# Mutating a minibinder against a MaoC-like protein

The target is a bacterial MaoC-like domain-containing protein: MSVPSWTIGEGLGERELPPVHQEQLRKYAEAAGDHNPIHLTDGAAEEAGLPGVIAHGMLTVATMGLLFSPYLEHGYVKTFQSRFLGMVFPGDVLRVGGLATGVRATGEGHLYAFGVYARRGEDTVASGEVGFLVFDE

The starting design is a 93-residue minibinder: MITVTRKIGDLLKVRVEFDETGKKPLKVSIEVTKKDVTREEALEAYYHMFYALQEVMQLPLPSPETLRRRGREVGKVLEEIRREAEEEGRRRR

The predicted pose of the binder on its target:
């Protein structure tokens, strides 16, 4: 993979994810160590006042982070901020994407700013900002 | 609103903003603060992103070995999601 660069307005290539499955949630819970039962059983979620099982918000954030994985040979995520805006349920299909909003030179290289999002249809369920630093060649 | 911040050595800062109950996360923030970050440190910092909620609520911090192991396991889950998305896209085109 060549050294990346982006112009303001350039997209990261939006990706449509598979429908959320409860098996994904179980696997994520085990891997991440987050066993909050609202992500595992409808009963526990309903006791907490939710309509049913919801996906971990951090799983959604993690899938937005995948947008940058192709570039990790050439840089790193220096900052990442994300707001949790909506619940994600089994069966939901999310689209994740990002858009370059700025760049500045630094002593380490070029720091690119991106707006990032995860959407279910027209609803944004998470949005954030990423500072991705690309090392000088 | 309740905000919790934790510093992970000199490498990064993690912050979570919660609602007024302290139970519902509203915003997560991660910032690499170390100068002259190595590639290994950058990967470690990236893995902390996945554990932000646990890290602000837990003491003590996970060992570097535990962090790398958990990061690899989360990475496998994410890779499965990415692979399934690519397979579904190919079938529909």
């Amino acid at each position: 993979m060549s050294v990346p660069s982006w112009t303001i307005g350039e997209g990261l290539g939006e990706r449509e994810l598979p429908p959320v499955h409860q098996e994904q949630l179980r696997k994520y819970a085990e891997a991440a160590g987050d066993h909050n039962p609202i992500h595992l059983t409808d009963g526990a979620a309903e006791e907490a006042g939710l309509p049913g099982v919801i996906a971990h918000g951090m799983l959604t954030v993690a899938t937005m982070g995948l947008l940058f994985s192709p570039y990790l040979e050439h840089g790193y995520v220096k900052t990442f901020q994300s707001r949790f805006l909506g619940m994600v349920f089994p069966g939901d299909v999310l689209r994740v994407g990002g858009l370059a909003t700025g760049v500045r030179a630094t002593g380490e290289g070029h720091l690119y700013a991106f707006g990032v999002y995860a959407r279910r249809g027209e609803d944004t369920v998470a949005s954030g900002e990423v500072g991705f630093l690309v090392f000088d060649e | 609103m309740i905000t919790v911040t934790r510093k992970i050595g000199d490498l990064l800062k993690v912050r979570v903003e919660f609602d007024e109950t302290g139970k519902k996360p509203l915003k997560v923030s991660i910032e690499v603060t170390k100068k002259d970050v190595t590639r290994e440190e950058a990967l470690e910092a990236y893995y902390h992103m996945f554990y932000a909620l646990q890290e602000v609520m837990q003491l003590p911090l996970p060992s570097p070995e535990t962090l790398r192991r958990r990061g690899r396991e989360v990475g496998k889950v994410l890779e499965e999601i990415r692979r399934e998305a690519e397979e579904e896209g190919r079938r529909r085109r």

The binder's strand 3 pairs with the target strand spanning K78 to F84. Its helix 1 lies across target M58, A62 and V77, while helix 2 meets target L17, P18, Y28 and A32.

All structures and binding effects here are computed, not measured. Mutations are always in the binder, and each variant is made from and compared with the parent sequence, the best design so far.

## 1. V28N, V74W, V77L

In strand 3, V28 touches target M58 and F84; in helix 2, V74 and V77 flank target Y28. What does replacing all three do?

Result: Computed binding goes down. N28 gains a hydrogen bond to target S82 but leaves M58, while W74 and L77 largely lose contact. Lost nonpolar packing is the likely cause.

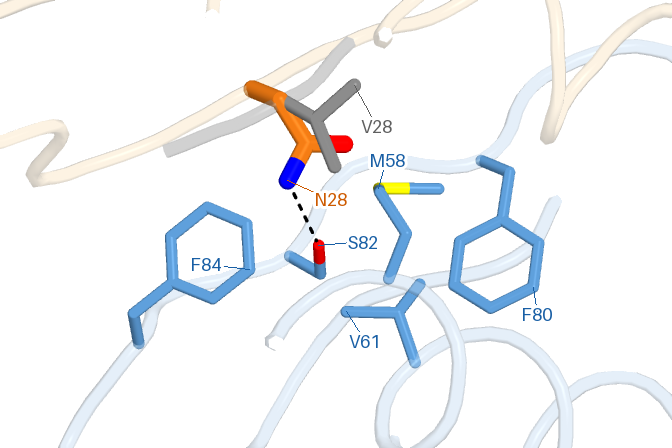
V28N near target M58, S82 and F84, with the old side chain gray, the new one orange and target residues blue. Throughout, dashed lines are the polar contacts of just the one model drawn; some don't hold up in repeat predictions, and the text doesn't count them.

## 2. E31Q, Y46F, Q54F

Strand residue E31 touches target T79. In helix 1, Y46 and Q54 hydrogen-bond to the target backbone at G65 and A32. Do those bonds matter?

Result: The mutations are predicted to be tolerated. Both bonds vanish, but the pose shifts and F46 settles against target S69, L72 and V77, perhaps compensating.

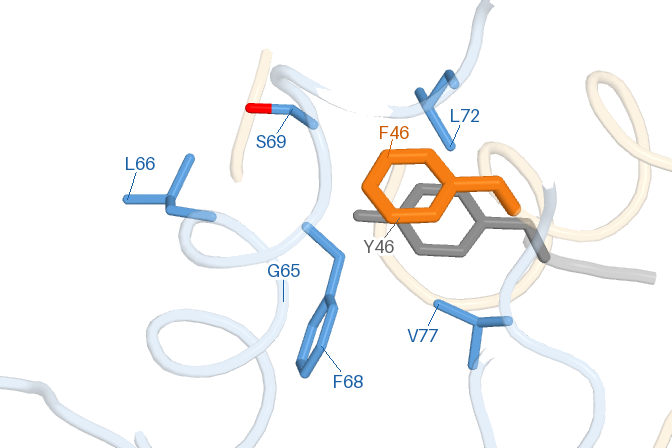
Y46F among target G65, S69, L72 and V77.

## 3. A42S, L78F

A42 in helix 1 meets target Y76; L78 in helix 2 meets target A62 and L66. How do a hydroxyl and a ring fare?

Result: Computed binding holds steady. S42 keeps its contact and F78 reaches target M58 in a shifted pose, which apparently accommodates the ring.

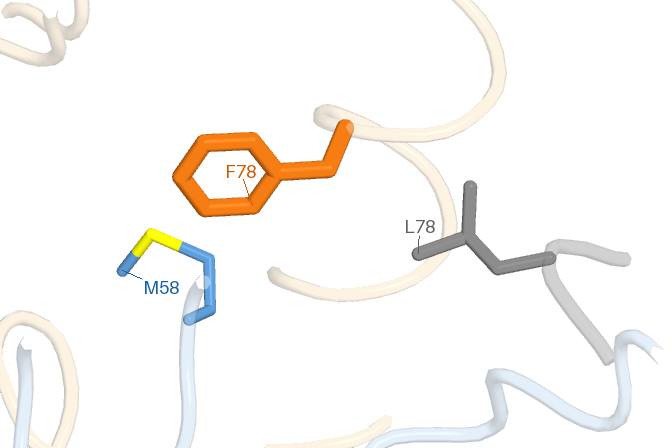
L78F and target M58, with the old binder overlaid on the new pose.

## 4. L53F, L78N

L53 in helix 1 rests on target M58, and L78 on target A62 and L66. What if one grows and the other turns polar?

Result: This is a comparable predicted binder. The pose shifts and N78 nearly disengages, but F53 covers target L17, A62, T63 and L66, possibly filling its role.

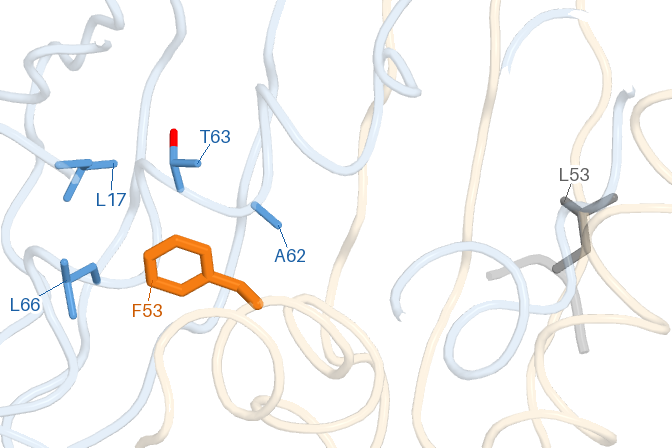
L53F near target L17, A62, T63 and L66, with the old binder overlaid on the new pose.

## 5. K27E, V32W, V77Q

Along strand 3, K27 contacts target Q81 and R83, and V32 target Y76 and K78. Binder V77 touches the target's K27 and Y28. What follows from changing them?

Result: The variant is less likely to bind, by the model. The old contacts survive and hydrogen bonds are added, so the contacts do not explain the decline.

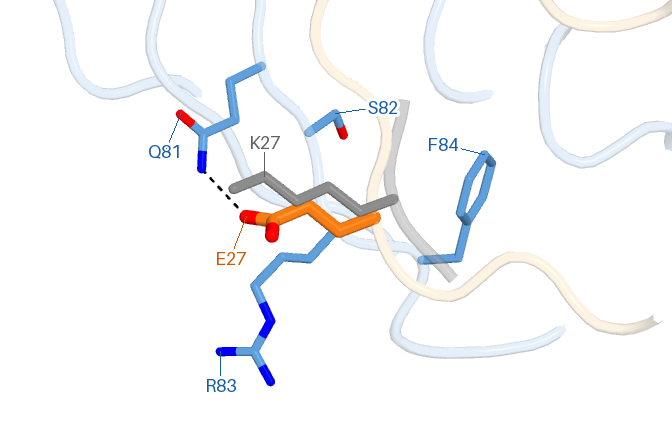
K27E beside target Q81 and R83.

## 6. Y46E, E84H

Y46 contacts target G65 and V77, while E84 in helix 2 touches target P18. How do glutamate and histidine compare?

Result: The pair is predicted to be damaging. H84 keeps its contact, but E46 touches only target L72. A charge probably suits this largely nonpolar patch less than a ring does.

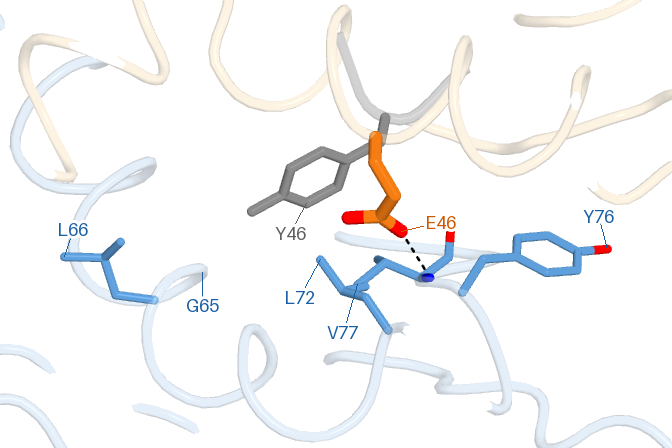
Y46E near target G65, L72 and V77.

## 7. I30M, F50D, A85Y

Strand residue I30 pairs with target F80, F50 in helix 1 touches target A62, and A85 in helix 2 touches target L17. What is the combined effect?

Result: Computed binding drops sharply. D50 hydrogen-bonds to target Y28 but sits near target D34. Repulsion between these acids and loss of the ring are plausible causes, though neither M30 nor Y85 can be cleared.

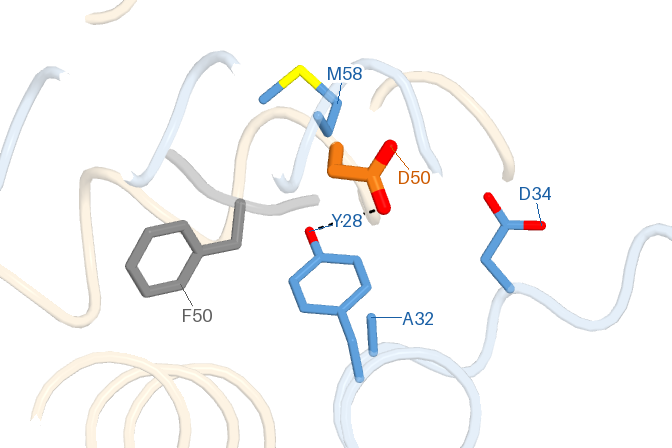
F50D near target Y28, D34 and M58, with the old binder overlaid on the new pose.

## 8. I30W, F50Y

I30 has only a backbone hydrogen bond to target F80, and F50 lies against target A62. What do larger aromatics do here?

Result: Computed binding is about the same. Both contacts persist, and W30 also leans on target F80. Position 50 seems to accept a hydroxyl when the ring stays.

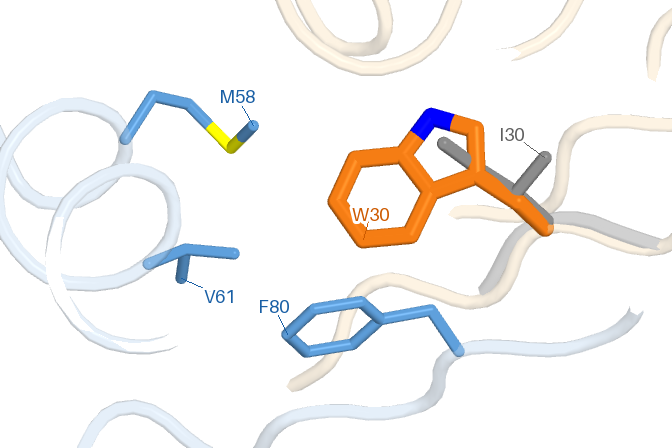
I30W beside target M58, V61 and F80.

## 9. L26M, K27S

In strand 3, L26 pairs with the backbone of target F84, and K27 hydrogen-bonds to target Q81. Do these side chains matter?

Result: The variant is about as likely to bind, by the model. M26 preserves the pairing, while S27 loses the bond to target Q81, suggesting that bond is dispensable.

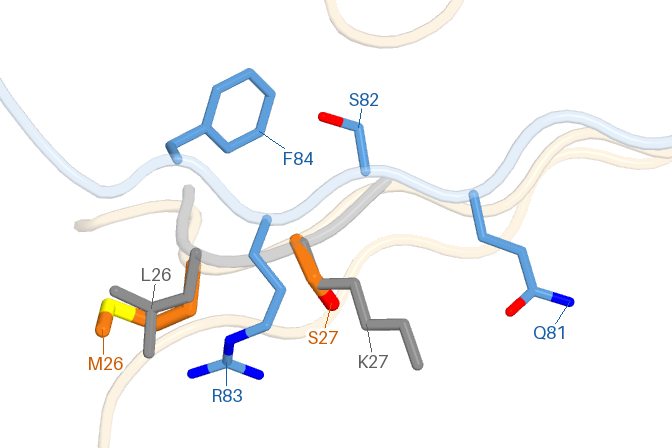
K27S and L26M opposite target Q81 to F84.

## 10. S29T, L53A

Strand residue S29 only grazes target F80 and Q81; L53 touches target M58. What comes of enlarging the first and trimming the second?

Result: This is a better predicted binder and becomes the parent sequence. A53 still touches target M58, and binder F50 gains contact with target M58 and F80. Alanine may make room for that ring, while threonine, still hardly in contact, may steady the strand.

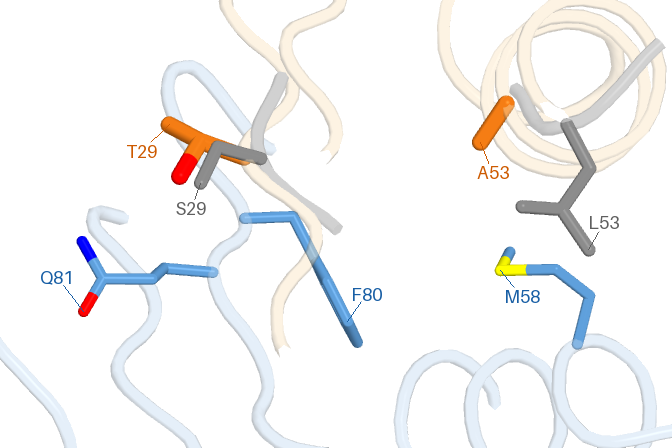
S29T and L53A with target M58, F80 and Q81.

## 11. K27A, R92K

Binder K27 bonds to target Q81 but lies near the similarly charged R83. R92 in helix 2 forms a salt bridge with target E16. What do alanine and lysine change?

Result: Computed binding barely moves. K92 keeps the bridge. A27 sheds both a hydrogen bond and a repulsion, which may offset each other.

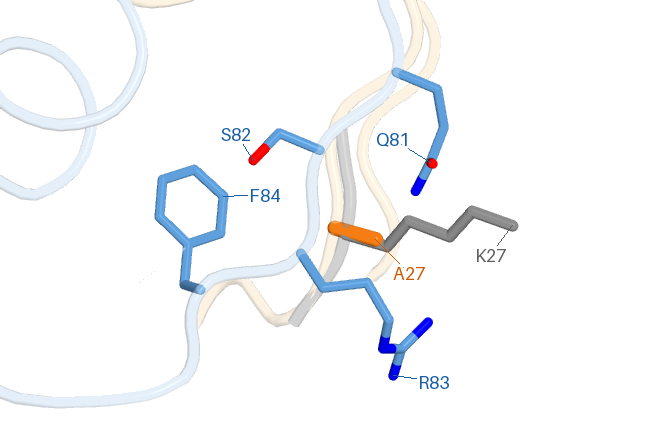
K27A near target Q81 and R83.

## 12. A42S, Q54H, P60R

A42 touches target Y76. Q54 now hydrogen-bonds to target Y28 and D34, and loop residue P60 has no stable contact. How does this trio fare?

Result: Computed binding goes up, making this the parent sequence. H54 keeps both bonds and adds packing against target Y28 and H56; S42 retains its contact, and R60 only brushes the target. Histidine's polar ring is a plausible contributor, though it is not tested alone.

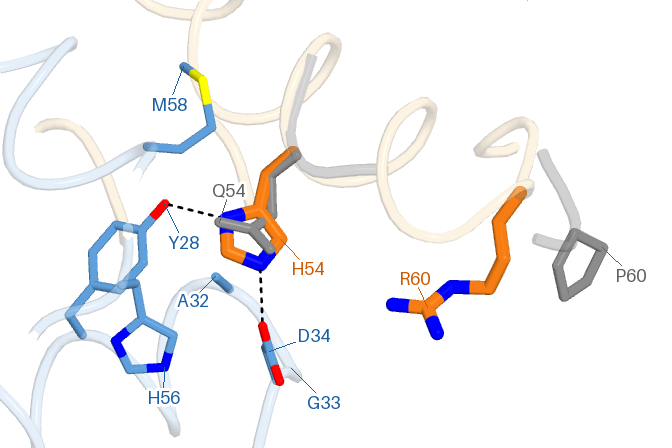
Q54H and P60R near target Y28, A32, D34 and H56.

## 13. M57F, R70L, E88P

M57 in helix 1 touches target M58 and F84. In helix 2, R70 bonds to the target backbone at E30 and A31, while E88 has no lasting contact. What happens when all three change?

Result: The variant is a far poorer predicted binder. F57 disengages and L70 loses the bonds. Proline may also distort helix 2, so all three are suspects.

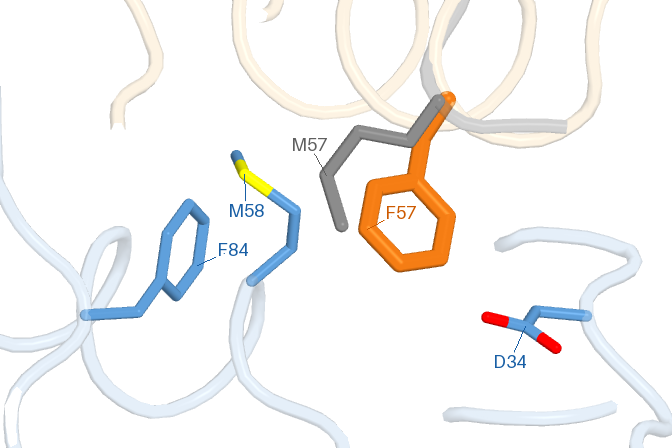
M57F with target D34, M58 and F84.

## 14. I30M, R70L, R92E

I30 pairs with target F80, R70 bonds to target E30 and A31, and R92 bridges to target E16. What is the net effect?

Result: The set is predicted to be damaging. M30 adds packing against target M58 and F80, but L70 and E92 lose contact. Losing the arginines' polar interactions probably matters, although I30M also appears in variant 7.

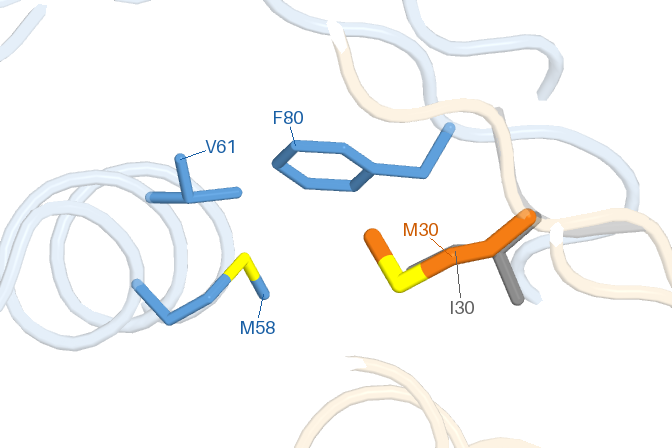
I30M near target M58, V61 and F80.

## 15. P25L, L26Q

Loop residue P25 rests against target F84, whose backbone pairs with binder L26. How does this end of the strand respond?

Result: Computed binding falls. Both contacts remain, but binder M57 loses target F84 and binder F50 loses target G65. Proline's rigidity may help position this region, though the local contacts offer no explanation.

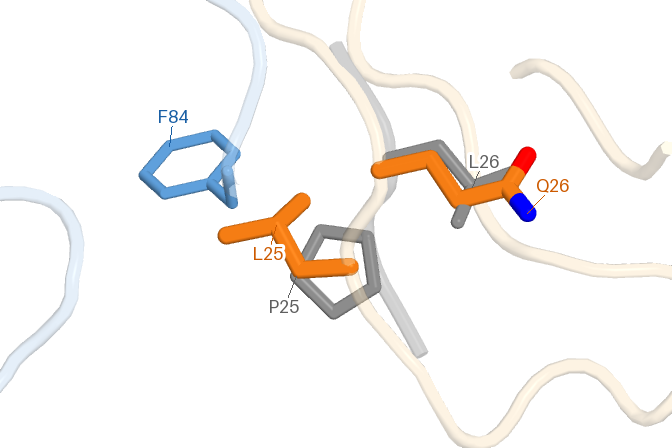
L26Q and P25L beside target F84.

## 16. Y46L, L61P

Y46 now contacts target G65, S69, L72 and V77; loop residue L61 has no regular target partner. What do leucine and proline do?

Result: Together they are predicted to be tolerated. L46 keeps only target V77, but binder S42 gains a hydrogen bond to the backbone of target L72, perhaps making up the difference.

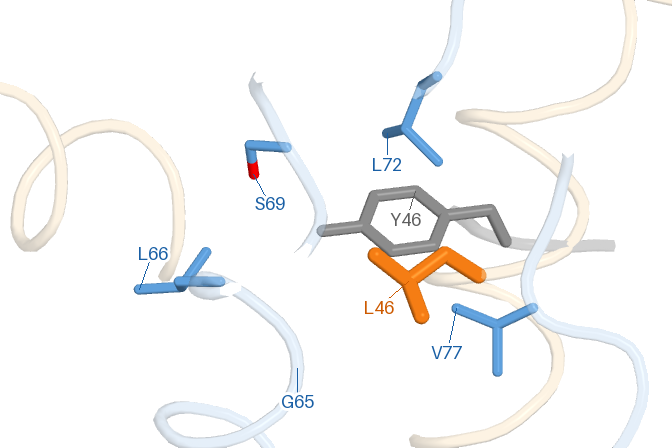
Y46L among target G65, S69, L72 and V77.

## 17. K27Q, V32H, L78E

Binder K27 bonds to target Q81, V32 touches target Y76 and K78, and L78 touches target A62. How do three polar replacements fare?

Result: Binding is less likely, by the model. Q27 loses a bond that seemed dispensable earlier, while H32 and E78 keep their contacts. Burying E78's charge may be costly, as may replacing the strand-favoring valine, also lost in variant 5.

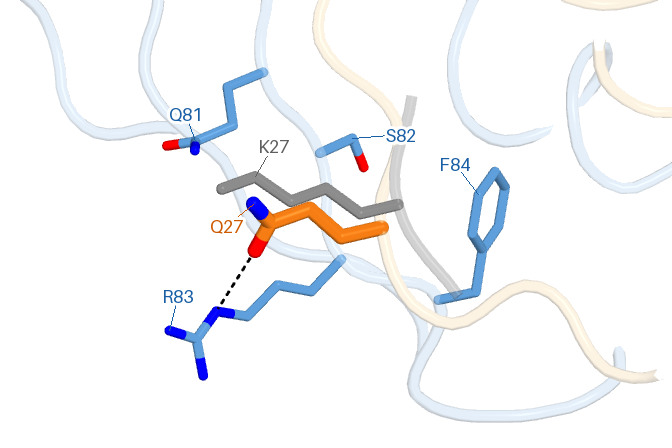
K27Q opposite target Q81 and R83.

## 18. V28K, E84D

V28 lies against target S82 and F84, and E84 against target P18. What do a new charge and a shorter acid bring?

Result: The pair is predicted to be severely damaging. D84 keeps its contact, but K28 leaves target F84 for M58, and binder H54 loses target A32 and H56. A charge in this nonpolar cluster is the likeliest cause.

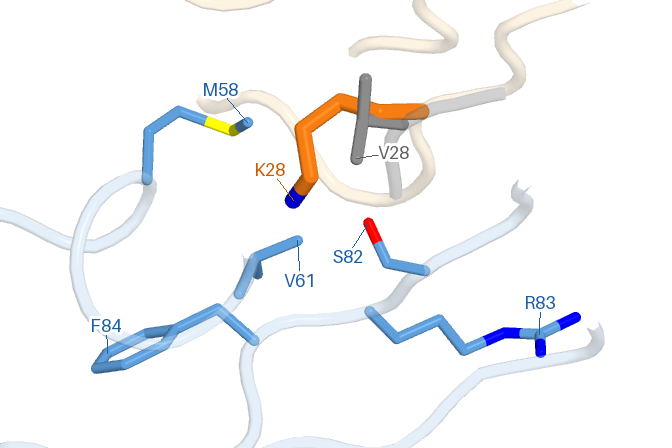
V28K near target M58, S82 and F84.

## What this target wants from a binder

The best design is variant 12, a far better predicted binder than the start, carrying S29T, A42S, L53A, Q54H and P60R: MITVTRKIGDLLKVRVEFDETGKKPLKVTIEVTKKDVTREESLEAYYHMFYAAHEVMQLRLPSPETLRRRGREVGKVLEEIRREAEEEGRRRR

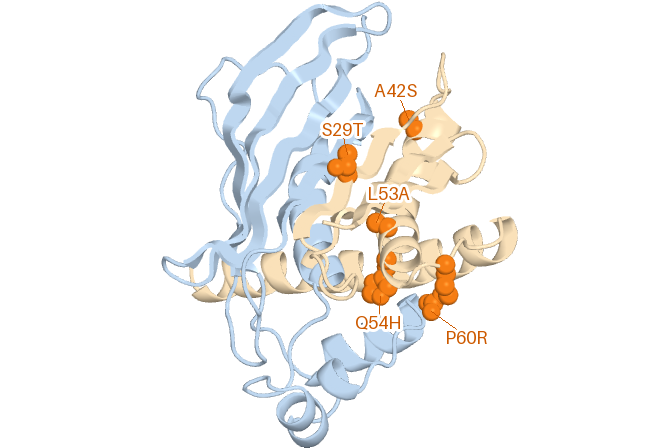
The final complex, with the target pale blue, the binder pale orange and side chains that differ from the start as orange spheres.

The predictions favor a binder strand paired through positions 26, 28, 30 and 32 with target F84, S82, F80 and K78, keeping proline at 25 and valines at 28 and 32. In helix 1 they favor an aromatic or leucine at 46, an aromatic at 50, a small residue at 53 and methionine at 57, with histidine at 54 bonding to target Y28 and D34. In helix 2 they favor arginine at 70 and a positive charge at 92.

They disfavor polar or charged residues at binder position 28, acids at 46, 50 and possibly 78, and perhaps proline within helix 2. Because every variant combines mutations, each single-position preference remains an inference.